The starting design is a 74-residue minibinder set against a peptidase S1 domain-containing protein from Streptomyces. Every structure here is computed, and every verdict on binding comes from a prediction of the interface rather than a measurement.

Target sequence: MSVSADRIGTPAPLRPSRPLVASPTVPSPPVGALFSPGDDGKPFHHCTASVVHSPAGDLLVTAAHCVHDGGFRTRLVFVPGLHDGIAPYGLWVPTRIDVDPRWITDRDPDRDVAFLRVRRAGRPSDGRPVEAVTGAERIRFDAPVGGPAQLTGYPEDRDTPLGCRHTADAQSRSQLRFACPGFPNGTSGGPMLTDVDPATGTGSLIGVIGGLDEGGDDATSYSSRLDADVARLYRRATA

Starting design: SYTSERVSPSDDGSGDDKDTVYRYTADQSGPDSFDDYLNALAGDDPNLTQEQKKAKLSKKQFQKIIAILWKLQE

Here is the predicted structure of the unmutated complex.
């Protein structure tokens, strides 16, 4: 049944991308690029992160490999809604980063999730948390799989995010799979969303590009399942 | 300065090993020199807001601001 023909009270479902390939998409306020020093010392964005709802309004989620590889990355800037060199919601810096110890000890792909608390760069007088500026995704633990989802991420070489709509399947009990090609380096940490509100573009965050093979390859993206262990990490990060 | 360490739940004695995290904690202090730098890059136009000044920045200028931020985090 065509949803466009029945406008009364029926929200439009997520339609699969055509063609099925990651393509430039509209920036989403809570989704942004993570910048770090490149080989030449200049800033580049190596990963993607998202604002997720928390009581203090200062919480991001990303992949653990985006923030810890042999040690924490200490020079990070989060830029929500980045496009064409424009930071419409300011620049944000970590005050705290939490990862599961099993990422540290084992690089366990089921634990490739990190939470960051951030503050606005500088010393802004109004003290607004990032969520008050950008809104937030709704993190969802133990979410069902097999339904339509939307994946977003910032490639390293562009300030325009890529997106794709496709099915979020189980790769295993502990890993999600999103078989939409074209998510290159830099998209790691980007959100896998279900139940996307067409008015705001926000949704339920069920995964982040990461996990197996640090998020996959050009053909397929993965995510650690956001399971009870990730929920415990979330509770510690927000305490 | 920065710390990274294994952090157990609060000291109320009720924590579970599953609640332990590995945590980076950053120095949260810093001068408001970032806004002063934005003003210098955008010029002295009194009609521009800080958000409009940010929106005028070239990619090269944007990268310089981030580099200054990292210097201030030291």
């Amino acid at each position: 049944m065509s949803v466009s023909a029945d406008r009364i009270g029926t929200p439009a479902p997520l339609r699969p991308s055509r063609p099925l390939v990651a393509s430039p998409t509209v920036p989403s306020p809570p989704v942004g690029a993570l910048f770090s020093p490149g080989d030449d010392g200049k800033p580049f964005h190596h990963c993607t992160a998202s604002v997720v709802h928390s009581p203090a309004g200062d919480l991001l989620v990303t992949a653990a490999h985006c923030v810890h590889d042999g040690g924490f990355r200490t020079r990070l800037v989060f830029v929500p809604g980045l496009h064409d060199g424009i930071a419409p919601y300011g620049l944000w810096v970590p005050t705290r980063i939490d990862v599961d110890p099993r990422w540290i000890t084992d690089r366990d792909p089921d634990r490739d999730v990190a939470f960051l608390r951030v503050r606005r760069a500088g010393r802004p007088s109004d003290g607004r948390p990032v969520e008050a500026v950008t809104g937030a995704e709704r993190i969802r633990f133990d979410a069902p799989v097999g339904g339509p989802a939307q994946l977003t991420g910032y490639p390293e070489d562009r300030d325009t995010p890529l997106g794709c709509r496709h099915t979020a399947d189980a790769q295993s009990r502990s890993q999600l799979r999103f078989a939409c090609p074209g998510f290159p380096n830099g998209t790691s940490g980007g959100p896998m969303l279900t139940d996307v509100d067409p008015a705001t573009g926000t949704g339920s965050l069920i995964g982040v590009i990461g996990g197996l093979d640090e998020g996959g390859d050009d053909a397929t993206s993965y995510s650690s399942r956001l399971d009870a262990d990730v929920a415990r990490l979330y509770r510690r990060a927000t305490a | 300065s920065y710390t990274s360490e294994r952090v157990s739940p609060s000291d109320d004695g009720s924590g579970d090993d599953k609640d332990t995290v590995y945590r980076y904690t950053a120095d949260q202090s810093g001068p408001d020199s970032f806004d002063d730098y934005l003003n210098a890059l955008a010029g002295d136009d009194p009609n521009l807001t800080q958000e409009q000044k940010k929106a005028k920045l070239s990619k090269k200028q944007f990268q310089k601001i981030i580099a200054i931020l990292w210097k201030l985090q030291e």

The binder's second strand pairs backbone to backbone with target Thr95, Ile97 and Val99. Its third helix covers a largely hydrophobic patch around target Phe35, Pro43, Val77 and Leu91, while the other helices approach target Arg120 to Gly122. Each mutant is compared with the parent sequence, the best design so far, and its swaps carry forward only if it ranks better.

What does p.Lys59Arg do in the third helix, where the lysine just grazes target Asp159? Predicted binding is unchanged. The mutant cannot be placed reliably on the target, so its contacts offer no explanation.

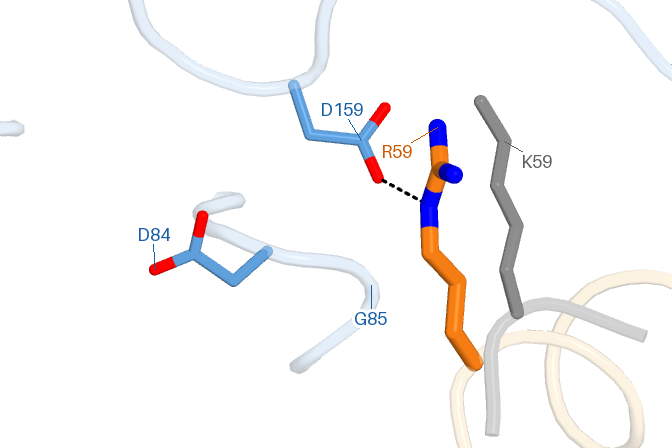
The p.Lys59Arg swap, with the old side chain gray, the new one orange, and target Asp84, Gly85 and Asp159 blue. In every panel, a dashed line is a polar contact in that particular model; only those that persist from model to model count as bonds in the text.

How does p.Lys54Leu fare, replacing a second-helix lysine close to target Arg120? It ranks far better and becomes the parent sequence. Leucine rests against target Gly90 and Leu91, and binder Asp35 and Gln50 gain hydrogen bonds to the target backbone. The likely reason is that hydrophobic packing replaces repulsion between positive charges.

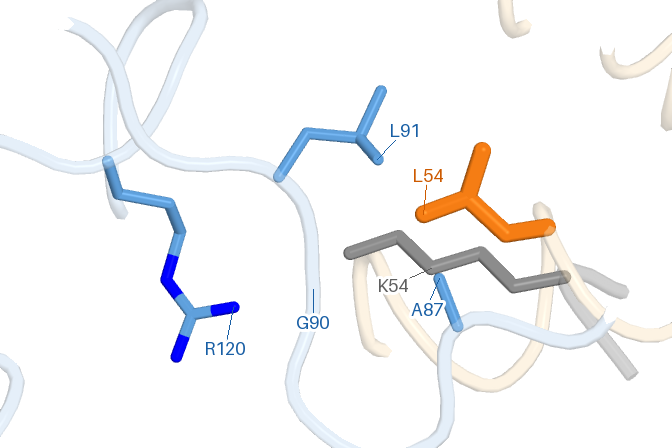
The p.Lys54Leu swap with target Ala87, Gly90, Leu91 and Arg120.

Binder Arg23, in the second strand, forms a salt bridge with target Asp98 and a hydrogen bond to target Arg236's backbone, but sits near the like charges of target Arg96 and Arg236. What follows from p.Arg23Lys? The mutant ranks about the same. Lysine loses both bonds, though new hydrogen bonds from binder Thr20 to target Val99 and Arg236 may compensate.

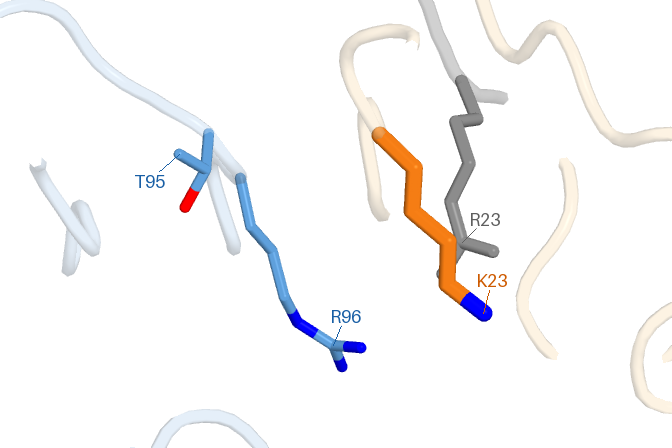
The p.Arg23Lys swap, old binder overlaid on the new pose, with target Thr95 and Arg96.

Does reversing a charge with p.Arg6Asp matter, when this first-strand arginine leans on target Pro101? Predicted binding holds steady. Aspartate finds no lasting partner, suggesting that the original contact contributes little.

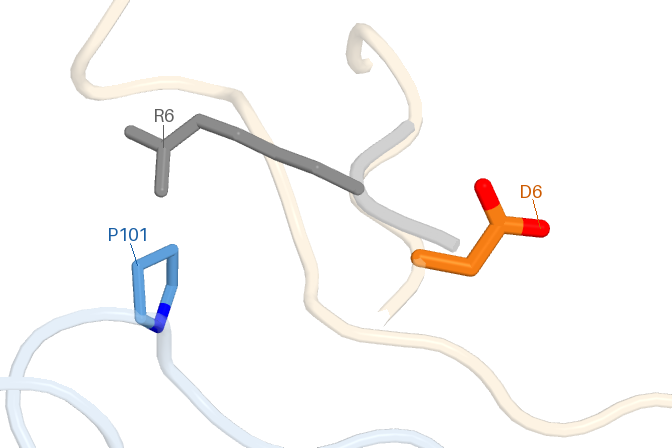
The p.Arg6Asp swap with target Pro101.

And p.Val21Met, lengthening a second-strand side chain that touches target Leu233 and Arg236? There is no predicted gain or loss. Methionine keeps only the arginine contact, so the exact fit here seems unimportant.

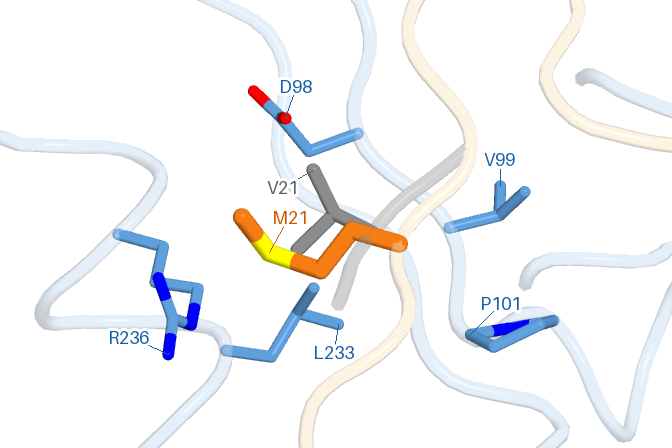
The p.Val21Met swap with target Asp98, Leu233 and Arg236.

Binder Phe62, in the third helix, nestles among target Phe35, Val79, Leu82, Gly85, Ala87 and Leu91. What happens with p.Phe62Met? Predicted binding is unchanged. Methionine only brushes target Gly85, Ala87 and Leu91, so the ring's extensive packing appears dispensable.

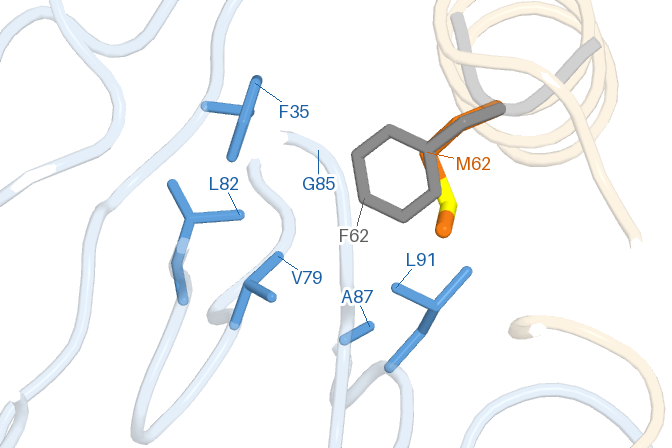
The p.Phe62Met swap with target Phe35, Val79, Leu82 and Leu91.

What if p.Phe62His puts a different ring into that same pocket? This mutant ranks worse. Histidine touches target Gly85 and hydrogen-bonds to its backbone. Since methionine also gives up packing without penalty, the cost probably comes from placing a polar group in greasy surroundings.

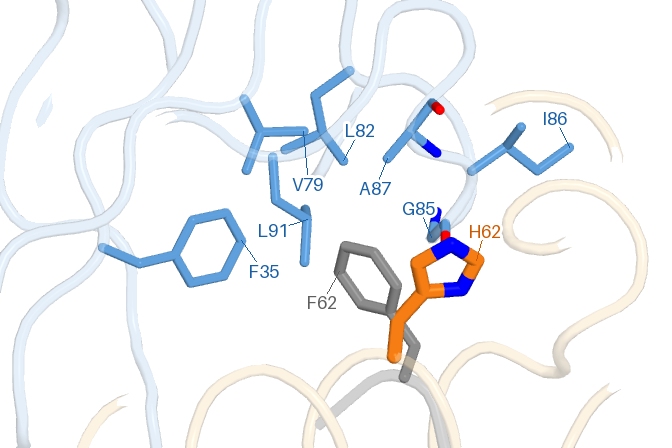
The p.Phe62His swap with target Phe35, Leu82, Gly85 and Ala87.

How do p.Tyr24Trp, p.Phe34Gln and p.Leu54Ser fare together? The second-strand tyrosine touches target Phe72, Thr74, Arg96 and Ile97; the first-helix phenylalanine meets target Leu91, Ala121 and Gly122; and the leucine covers target Gly90 and Leu91. The result is a large predicted loss. Tryptophan keeps and extends the tyrosine's contacts, but glutamine has no stable partner and serine moves to target Ile86 and Ala87. Uncovering target Leu91 is a plausible cause, though no single swap can be blamed.

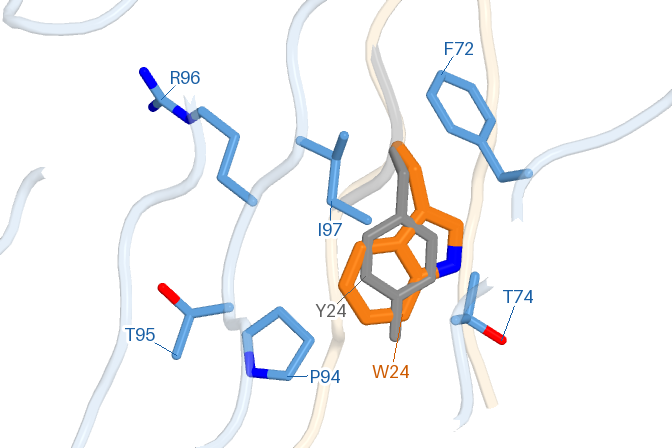
The p.Tyr24Trp swap with target Phe72, Thr74 and Pro94 to Ile97.

What about combining p.Arg23Lys, p.Phe62Val and p.Ile66Ala? These replace the arginine paired with target Asp98, the pocket phenylalanine, and a third-helix isoleucine lying on target Phe35, Pro43 and Val77. Predicted binding is far weaker. The binder shifts, lysine again loses the salt bridge, valine scarcely reaches the target, and alanine retains only target Val77. Because the lysine swap is neutral alone, shrinking the neighbouring hydrophobic side chains is the likelier cause.

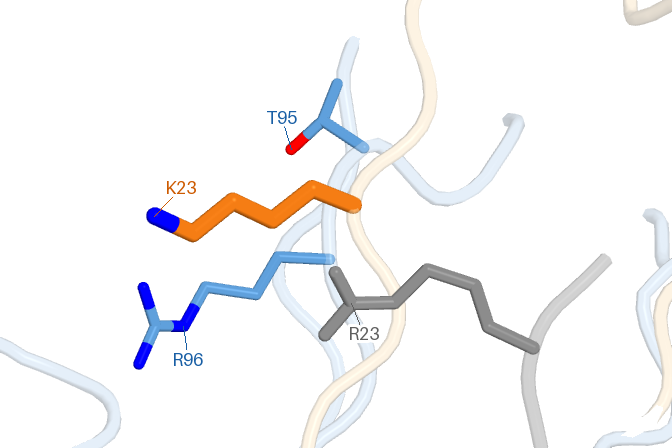
The p.Arg23Lys swap, old binder overlaid on this mutant's pose, with target Thr95 and Arg96.

Binder Trp70, in the third helix, contacts target Phe35, Ser36, Pro37, Pro43, Arg75 and Val77. Where does p.Trp70Met lead? The mutant is a better predicted binder and becomes the parent sequence. Methionine keeps all those partners, while binder Ile66 and Leu69 gain contacts with target Leu91 and Val93, respectively. A flexible side chain may let the helix settle more comfortably, even though binder Gln63 loses its hold on target Pro43.

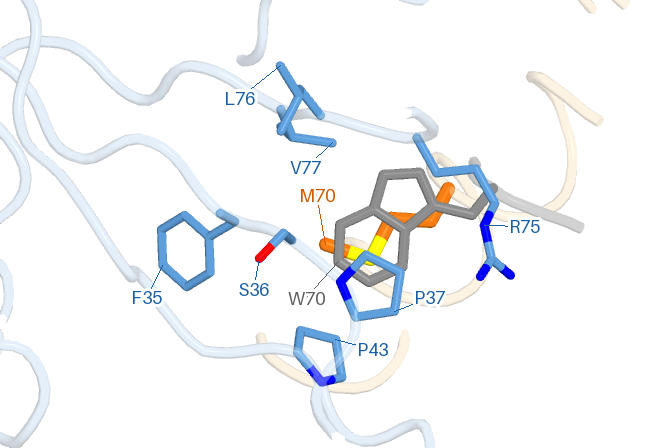
The p.Trp70Met swap with target Phe35, Pro37, Pro43 and Val77.

What comes of p.Tyr2His, p.Asp35Thr and p.Leu54Phe? The first-strand tyrosine touches target Thr74, the first-helix aspartate hydrogen-bonds to target Arg123's backbone, and the leucine sits on target Gly90 and Leu91. The mutant ranks level with the parent sequence. Histidine makes only faint contact, threonine preserves the hydrogen bond, and phenylalanine keeps leucine's partners while adding target Ala87. Binder position 54 seems to accept a larger hydrophobic residue, although opposing effects could be cancelling.

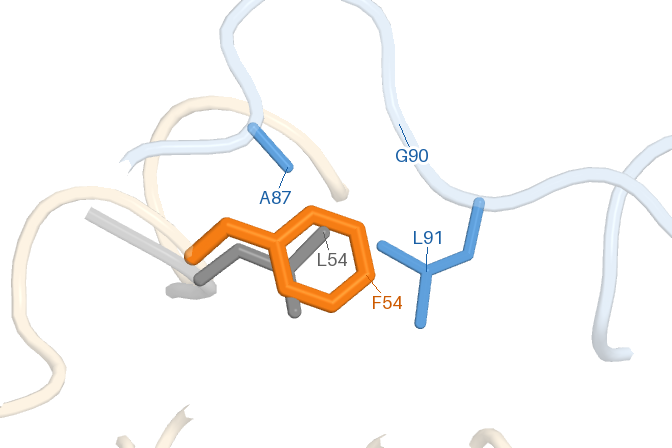
The p.Leu54Phe swap with target Ala87, Gly90 and Leu91.

What is the effect of p.Ser8Asn, at a loop serine that skims target Arg236? Predicted binding stays about the same. Asparagine makes no persistent contact, as might be expected at the interface's fringe.

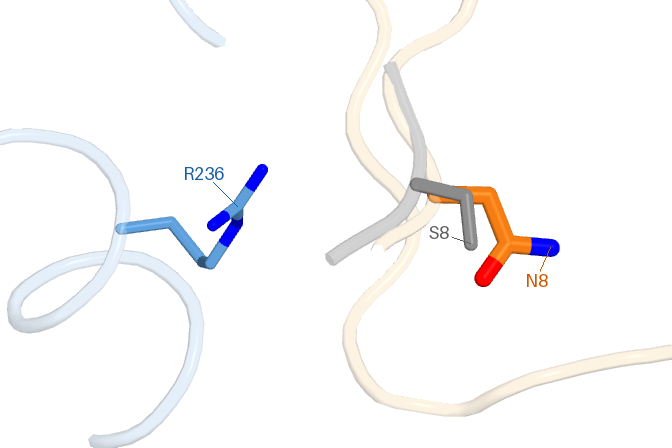
The p.Ser8Asn swap with target Arg236.

How do p.Ser4Val, p.Pro31Val and p.Asp35Asn work in combination? The first-strand serine touches target Phe72, while the proline and aspartate, both in the first helix, engage target Arg123. Predicted binding is improved, and all three swaps enter the parent sequence. Binder Val4 stays on target Phe72, binder Val31 meets target Val93 and makes a backbone hydrogen bond with target Gly122, and the asparagine is almost out of contact. Binder Gln28 also gains hydrogen bonds to target Pro94 and Arg119. Replacing proline frees a backbone amide, which may help, but the credit belongs to the set.

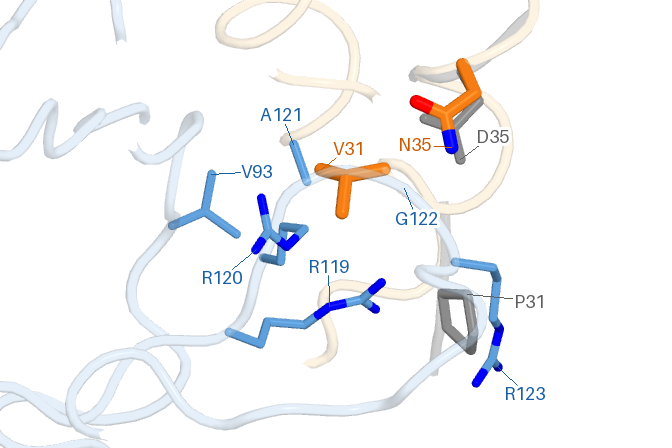
The p.Pro31Val and p.Asp35Asn swaps, old binder overlaid on the new pose, with target Val93 and Arg119 to Arg123.

Binder Ala26, in the second strand, pairs its backbone with target Thr95. What does p.Ala26Val bring? It ranks about the same. Valine keeps the hydrogen bond and adds packing against that threonine, suggesting that the backbone matters more here than the side chain.

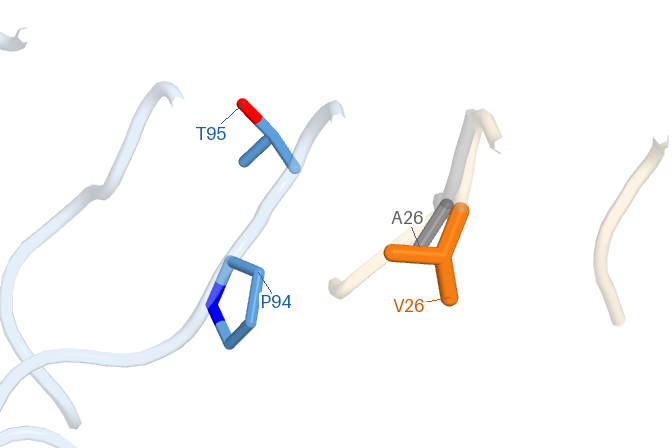
The p.Ala26Val swap with target Pro94 and Thr95.

What happens with p.Thr20Asp, p.Ile66Glu and p.Met70Gln? The loop threonine touches target Pro101, and the third-helix isoleucine and methionine share target Phe35, Pro43 and Val77. Predicted binding is greatly reduced. No trustworthy arrangement of the complex emerges, so the new contacts are unknown. Charged and polar groups probably suit the hydrophobic patch poorly, but the swaps' effects cannot be separated.

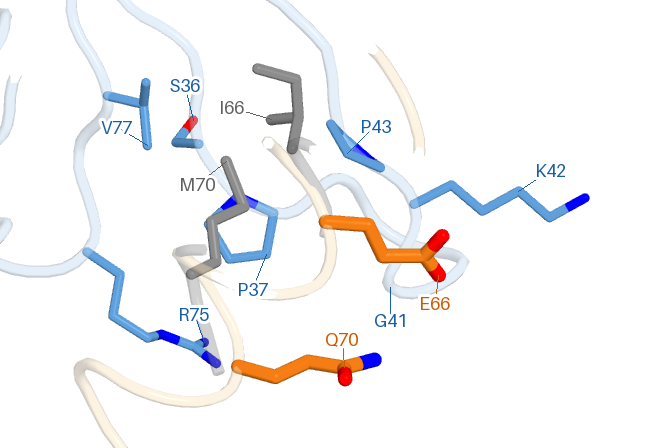
The p.Ile66Glu and p.Met70Gln swaps with target Pro37, Pro43, Arg75 and Val77.

The best design overall carries p.Ser4Val, p.Pro31Val, p.Asp35Asn, p.Lys54Leu and p.Trp70Met. It ranks far better than the start, and its interface is predicted with confidence.

Final design: SYTVERVSPSDDGSGDDKDTVYRYTADQSGVDSFNDYLNALAGDDPNLTQEQKLAKLSKKQFQKIIAILMKLQE

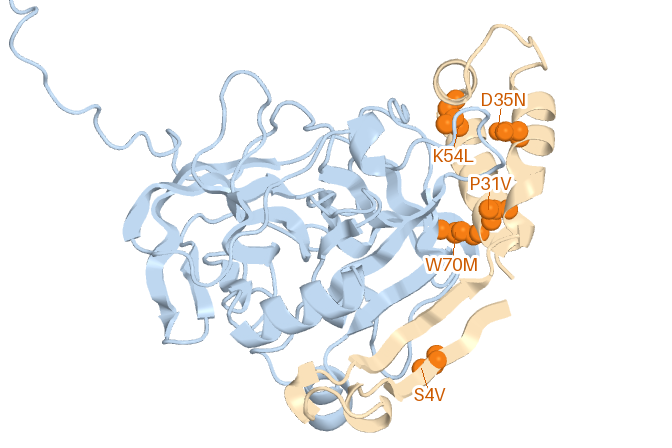
The final complex, target pale blue and binder pale orange, with side chains that differ from the start as orange spheres.

What, then, does this target want? The predictions favor a strand whose backbone at binder positions 22, 24 and 26 pairs with target Val99, Ile97 and Thr95, together with hydrophobic cover for target Phe35, Pro43, Val77 and Leu91. On the binder, that means leucine or perhaps phenylalanine at 54, phenylalanine or methionine at 62, and methionine over tryptophan at 70. Evidence from combined swaps also supports keeping binder Phe34 and Ile66, and taking binder Val4, Val31 and Asn35 as a group. Binder positions 6, 8, 21, 23 and 26 tolerate the single swaps tried. The predictions disfavor lysine beside target Arg120, histidine at binder position 62, and combinations that make the binder's hydrophobic face smaller or more polar.